Designing a minibinder against a Kribbella McjB domain protein

The target was the microcin J25-processing protein McjB C-terminal domain-containing protein from Kribbella.

Target sequence: MLPSRPLPMWADDIGKHRKRLSDAWSEDTRYMGGLDQPDGHRAKSSGQCGVSSAWLIEQLLDRVDASRLSYCYGQVRLGTTPLLMAHCWVEVMESSYEQRWIVDCTADQVEALRRYEVLCWPHDELLDQLEISYDASIARLGSIELTNDLVQKRLDILKHRLRTQESSAA

Starting binder sequence: SFEEIEDFLRKFRKKMRKIAKEGDKSKAKRVIEKEVEEFEELLAENGVDDVSDLYKFDFEMSEIINEAWEELARKR

Predicted starting complex, target first:
């Protein structure tokens, strides 16, 4: 299912970015939180939302002004049911519309959202059509305010893996 | 205290694993909604305000919830 509004120009690369992320994710880029170590029972995107969202912001800086990008940290619900209490995603302010766009390449880490390898939707349509709500209850950070010790080390590893993949393809 | 929060998470994990084994999706939804509210109150009562600690506990809660939904999905 797709949003009713046409995709903005900056959105045409998100699918490609998702594929690059999926190939670069590893156990060393995964946030574990001190819980049980995964042994392959979880989605490939599980624990990857922070590094992926931070990297996506870096990619989007080539296409949109920094003042339009936010790194968001908060909750995701389906109807009244909490799905994620600690989730990270990107928001893009679209100048043609007053509505923020949700960009999430790791929503498929939860069963209820498994079909969405990429969510790139205006927030109001996502809520009205799919009953999915994103609430930046913990933080909404500007693209230049993005500092998080929890994510930075894992982001450096992710970027190294992405560079290695590009070198191999060359 | 962090011990009280970790005790809550340990108990919640056991409860959700039992519900998921039973295959009761309706009960899972009801219990998750209630326990999330109680968890948010518990974090506030224990003064958890550092972002790293908050993320750690919220992440653990999220993993318990998702583990239950994955198990329930396997029981079609």

All structures and binding effects described here were predicted by computation, not measured in a laboratory.

Round 1 made the binder substitutions p.Glu33Arg, p.Glu40Asp and p.Glu60Asn. Glu33 had hydrogen-bonded to target Thr80 and Thr81, Glu40 had bonded to target Gln75 and touched Met85, and Glu60 had rested against target Leu35. Computed binding went down sharply. The binder shifted: Asn60 kept its contact, but Arg33 only grazed Thr80 and Asp40 had no stable partner. Weaker anchoring of the second helix may explain this.

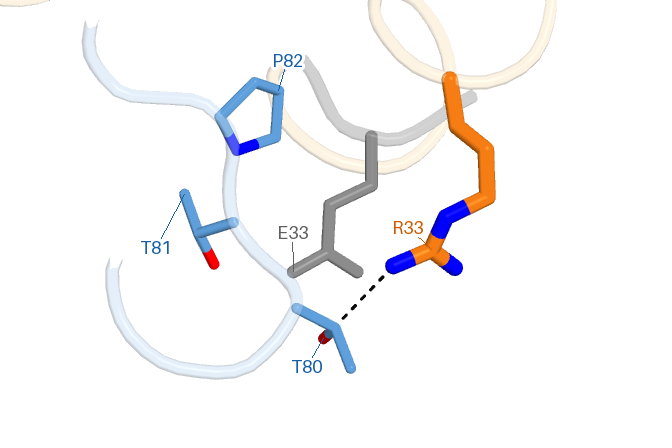
p.Glu33Arg beside target Thr80, Thr81 and Pro82, with the old side chain gray, the new one orange and target residues blue. Each close-up shows one of several predicted models, with close polar atoms joined by dashes; the description keeps to bonds found in a majority of the models.

Round 2 applied p.Asp58Gly and p.Phe59Gln to the starting design. In the third helix, Asp58 had lain against target Met85 and Ala86, and Phe59 against target Tyr31, Met32, Gly33 and Leu35. Computed binding went up, making this the best design so far. Gly58 scarcely reached the target and Gln59 kept only Tyr31, though binder Val51 gained target Ile138. Removing a charge from a nonpolar patch may have helped.

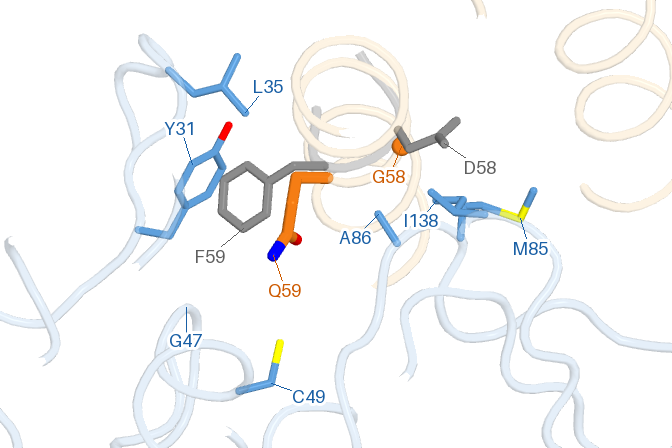
p.Phe59Gln and p.Asp58Gly near target Tyr31, Leu35, Met85 and Ala86.

Round 3 added p.Arg13Gln and p.Val36Leu. Arg13 had brushed target Leu35 and Gln37, while Val36 sat against target Pro82 and Met85. The result was a steep fall in computed binding. Gln13 bonded to the backbone of target Asp36 and Leu36 kept valine's partners, but binder Glu33 lost target Thr80. The larger leucine may have displaced the second helix.

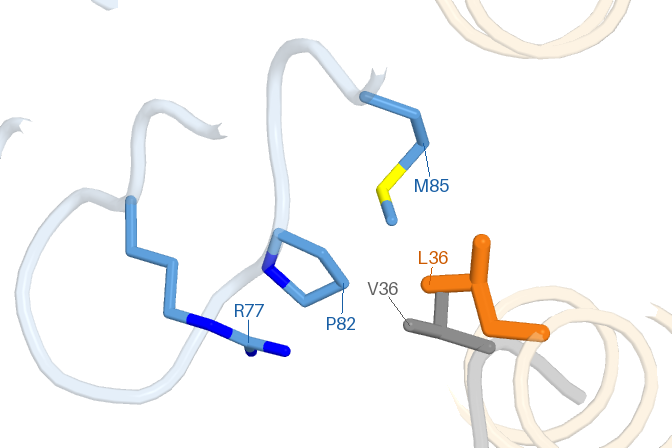
p.Val36Leu with target Arg77, Pro82 and Met85.

Round 4 tried p.Leu54Val, at a contact with target Ile138, and p.Ala73Gly, at one with target Glu111. Computed binding dropped a long way. Val54 still met Ile138, but binder Val51 lost it, and Gly73 made no lasting contact. Smaller side chains and glycine's poor helix propensity probably loosened the third helix.

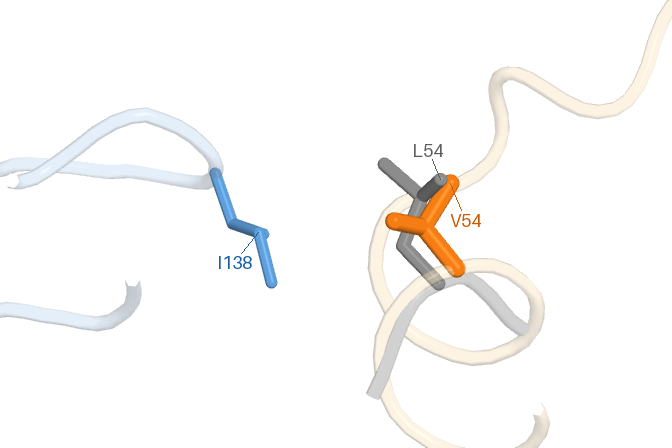
p.Leu54Val next to target Ile138.

Round 5 combined p.Glu40Pro, p.Glu60Arg, p.Ser62Lys and p.Asn66Tyr. Glu40 and Glu60 had their original partners. Ser62 had touched target Leu84 and bonded to the Met85 backbone, and Asn66 had touched target Val110 and bonded to the backbones of Gln109 and Glu111. Computed binding went far down, and the binder could not be placed reliably. Proline may have disrupted the helix, or lysine and tyrosine crowded closely fitted sites.

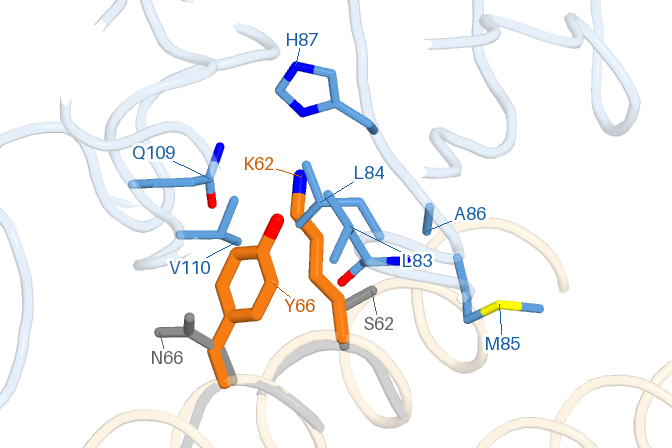
p.Asn66Tyr and p.Ser62Lys overlaid on the earlier pose, near target Leu84, Met85, Gln109 and Val110.

Round 6 brought p.Val51Ile, p.Tyr55Phe and p.Glu63Tyr. On the target, Val51 had touched Tyr73 and Ile138, Tyr55 had touched Tyr31, Tyr73, Ala86 and Leu150, and Glu63 had touched Leu35 and Gln37. Computed binding rose, and this became the best design so far. Ile51 added target Ala139, Phe55 added target His87, and Tyr63 bonded to the Tyr31 backbone. Fuller nonpolar packing is a plausible cause, though no substitution was tested alone.

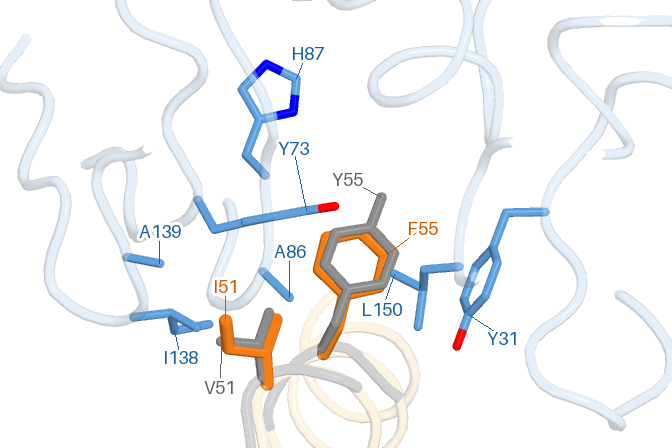
p.Tyr55Phe and p.Val51Ile among target Tyr31, Tyr73, His87, Ile138 and Ala139.

Round 7 tested p.Tyr63Leu and p.Asn66Asp. Tyr63 had bonded to the backbone of target Tyr31, and Asn66 to those of target Gln109 and Glu111. Computed binding held about level, and neither was kept. Leu63 only skimmed target Leu35, while Asp66 retained Val110 and the Glu111 bond. Binder Glu33 regained target Thr81, perhaps offsetting the losses.

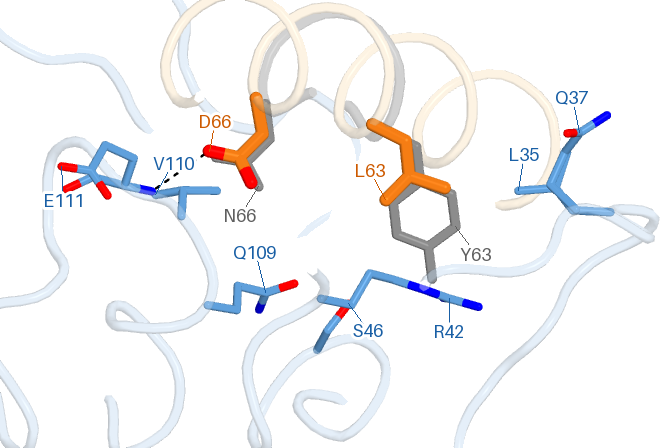
p.Asn66Asp and p.Tyr63Leu with target Leu35, Arg42, Val110 and Glu111.

Round 8 introduced p.Glu33Arg, p.Gln59Asp and p.Ser62Lys. Glu33 had bonded to target Thr80, Gln59 had leaned on target Tyr31, and Ser62 had bonded to the backbones of target Met85 and Ala86. Down went computed binding, by a wide margin, with no dependable placement. Lysine probably could not fit where serine met the backbone, although the other substitutions may have contributed.

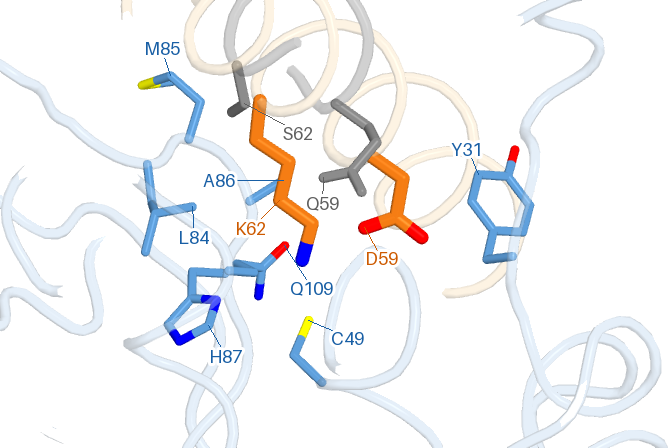
p.Ser62Lys and p.Gln59Asp near target Tyr31, Leu84, Met85 and Ala86.

Round 9 paired p.Tyr63Gln with p.Ile65Pro. Tyr63 had held its bond to target Tyr31, and Ile65 had lightly touched target Pro82, Leu83 and Met85. Computed binding fell heavily, leaving the arrangement uncertain. Since round 7 had tolerated losing Tyr63, a proline distorting the third helix is the likelier cause.

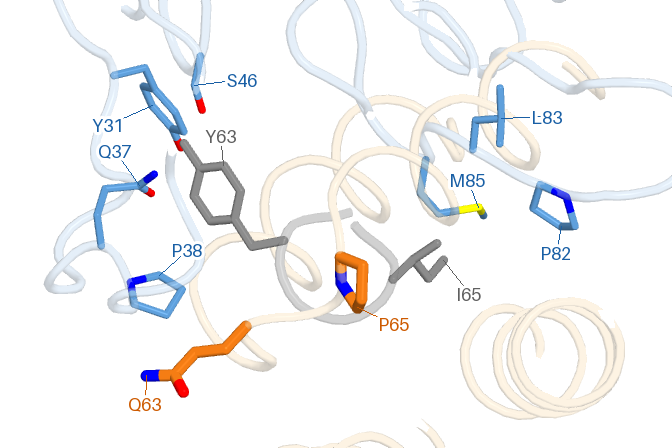
p.Tyr63Gln and p.Ile65Pro overlaid on the earlier pose, near target Tyr31, Pro82, Leu83 and Met85.

Round 10 made p.Gly58Lys, p.Asn66Arg and p.Glu70Lys. Gly58 had been just within reach of target Met85 and Ala86, Asn66 had bonded to the backbone around target Val110, and Glu70 had formed a salt bridge with target Arg114. A large decrease in computed binding followed. Lys58 met target Met85, Ala86 and Ile138, Arg66 bonded to target Ser46 and Gln109, and Lys70 touched target His41. The salt bridge was gone, however, and added positive charge probably suited the region around target Arg42 and Arg114 poorly.

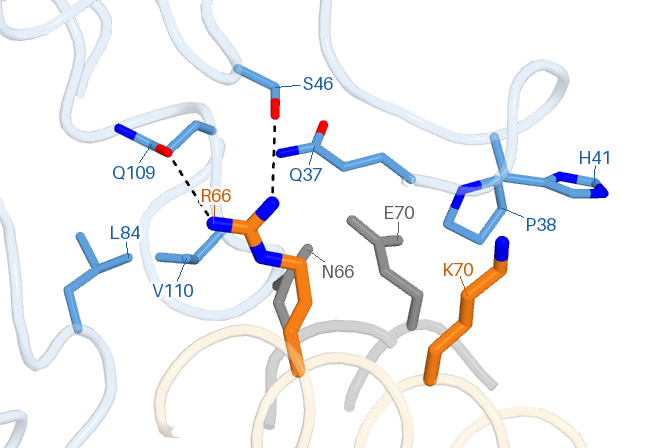
p.Asn66Arg and p.Glu70Lys with target His41, Ser46 and Gln109.

Round 11 tried p.Ile32Lys and p.Ile51His. Ile32 had rested on target Pro82, and Ile51 on target Tyr73, Ile138 and Ala139. Computed binding sank far, and no trustworthy pose emerged. Both substitutions put polar groups at hydrophobic contacts, where shedding water would likely be costly.

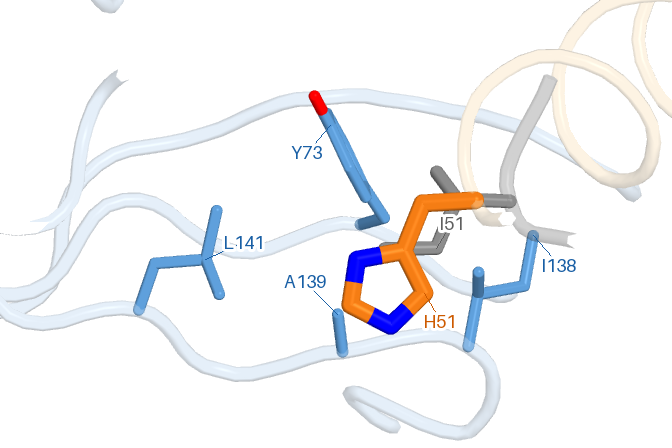
p.Ile51His beside target Tyr73, Ile138 and Ala139.

Round 12 combined p.Glu33Tyr, p.Phe39Val and p.Glu67Ile. Glu33 had bonded to target Thr80, Phe39 had grazed target Met85, and Glu67 had lacked a regular partner. Computed binding went down. Ile67 reached target Gln37, but Tyr33 only brushed target Arg77 and Thr80, and Val39 lost contact. Binder Lys29 and Asn66 also lost hydrogen bonds, suggesting a looser hold by both helices.

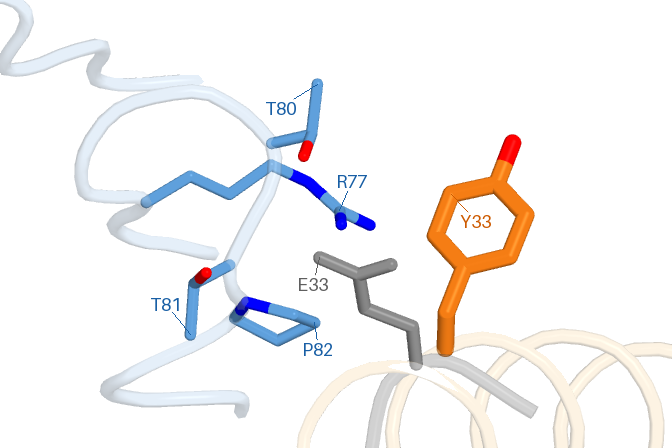
p.Glu33Tyr near target Arg77, Thr80 and Thr81.

Round 13 brought p.Lys25Leu, p.Glu40Leu, p.Asn66Asp and p.Glu67Asp. Lys25 and Glu67 had no consistent contacts, Glu40 had met target Gln75 and Met85, and Asn66 had bonded to the backbones of target Gln109 and Glu111. Computed binding went up, giving a new best design so far. Asp66 and Asp67 both formed salt bridges with target Arg42, Leu40 kept Met85 without the Gln75 bond, and Leu25 stayed clear. The charge pairing probably helped, though Asp66 had brought no net gain in round 7's combination.

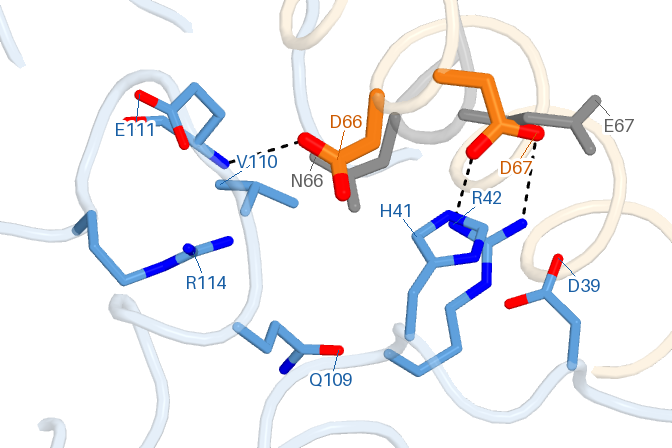
p.Asn66Asp and p.Glu67Asp with target Arg42, Val110, Glu111 and Arg114.

Round 14 tested p.Arg13Pro, p.Lys29Glu and p.Ile65Lys. Lys29 had lain against target Thr81, while Arg13 skimmed target Asp36 and Ile65 skimmed target Pro82 and Leu83. Computed binding declined steeply, and the model could not settle on a placement. Proline in the first helix, or lysine beside nonpolar residues, could be responsible.

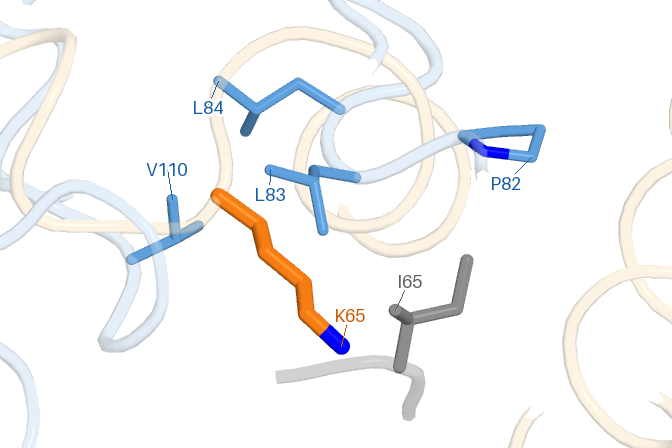
p.Ile65Lys overlaid on the earlier pose, near target Pro82, Leu83 and Leu84.

Round 15 made p.Lys56Gln, p.Ile65Ser and p.Asp66Thr. Lys56 had touched target Gly34 and bonded through its backbone to target Tyr31, Ile65 had grazed target Pro82 and Leu83, and Asp66 had engaged target Arg42, Val110 and Glu111. The loss in computed binding was large. All three replacements made only faint contacts, and binder Phe39 and Leu40 left target Met85. Losing the salt bridge and the bulk of Ile65 may have unseated the binder.

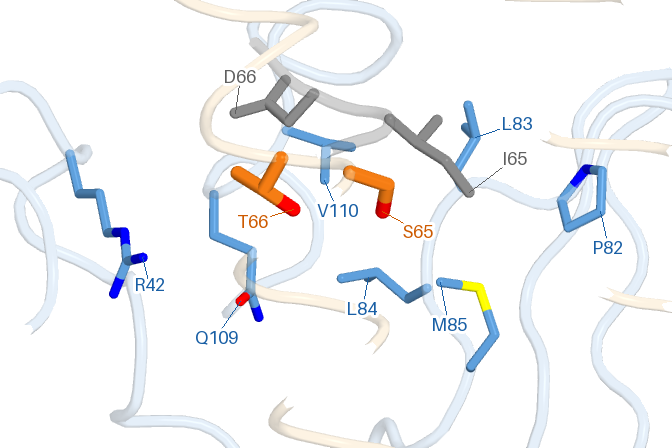
p.Asp66Thr and p.Ile65Ser near target Arg42, Leu83, Met85 and Val110.

Round 16 introduced p.Ile32Thr, p.Glu33Leu, p.Leu40Tyr and p.Ser62Leu. Ile32 had touched target Thr81, Glu33 had bonded to target Thr80 and Thr81, Leu40 had touched target Met85, and Ser62 had bonded to its backbone. Computed binding went down greatly, with no credible pose. Leucine side chains cannot supply the hydrogen bonds of Glu33 or Ser62, which may account for it.

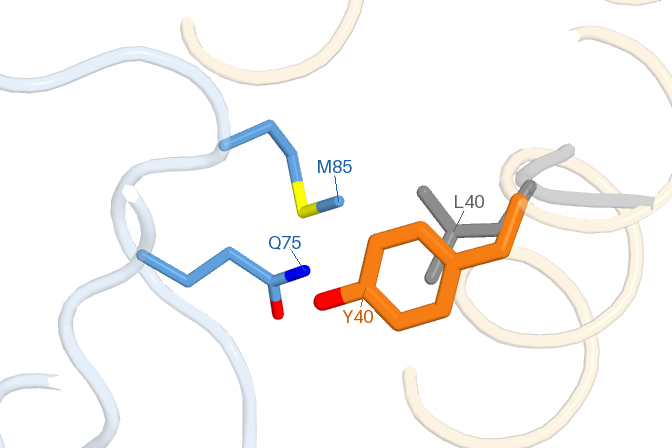
p.Leu40Tyr overlaid on the earlier pose, beside target Gln75 and Met85.

The best design overall came from round 13 and carried the substitutions of rounds 2, 6 and 13. Its computed binding was far above the starting design's, and its interface was predicted with confidence.

Final binder sequence: SFEEIEDFLRKFRKKMRKIAKEGDLSKAKRVIEKEVEEFLELLAENGVDDISDLFKFGQEMSYIIDDAWEELARKR

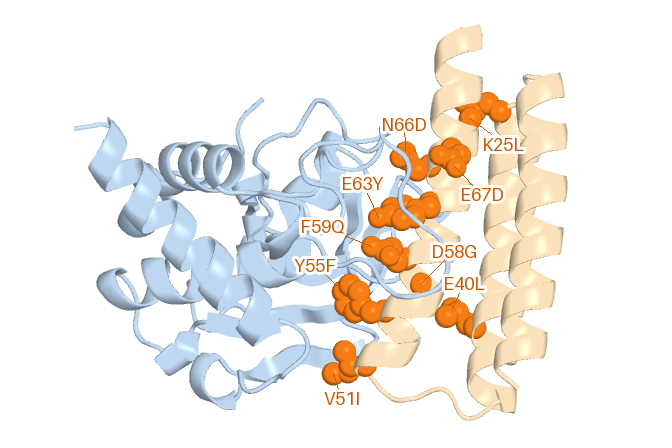
The final complex, with the target pale blue, the binder pale orange and side chains that differ from the start as orange spheres.

The predictions favored an interface carried by the binder's second and third helices. In the second, they favored Glu33 bonding to target Thr80 and Thr81, with nonpolar Ile32, Val36, Phe39 and Leu40 along target Thr81, Pro82 and Met85. In the third, they favored hydrophobic Ile51 and Leu54 at target Ile138, aromatic Phe55 among target Tyr31, Tyr73 and His87, and small residues at 58 and 62, with Ser62 bonding to the Met85 backbone. Further along, they favored acidic side chains at 66 and 67 for target Arg42 and at 70 for target Arg114.

The predictions disfavored helical prolines, polar replacements for Ile32, Ile51 or Ile65, bulk at 62, positive charge at 66 and 70, and every tested replacement of Glu33. Because substitutions always came in groups, these preferences for individual positions remain inferences.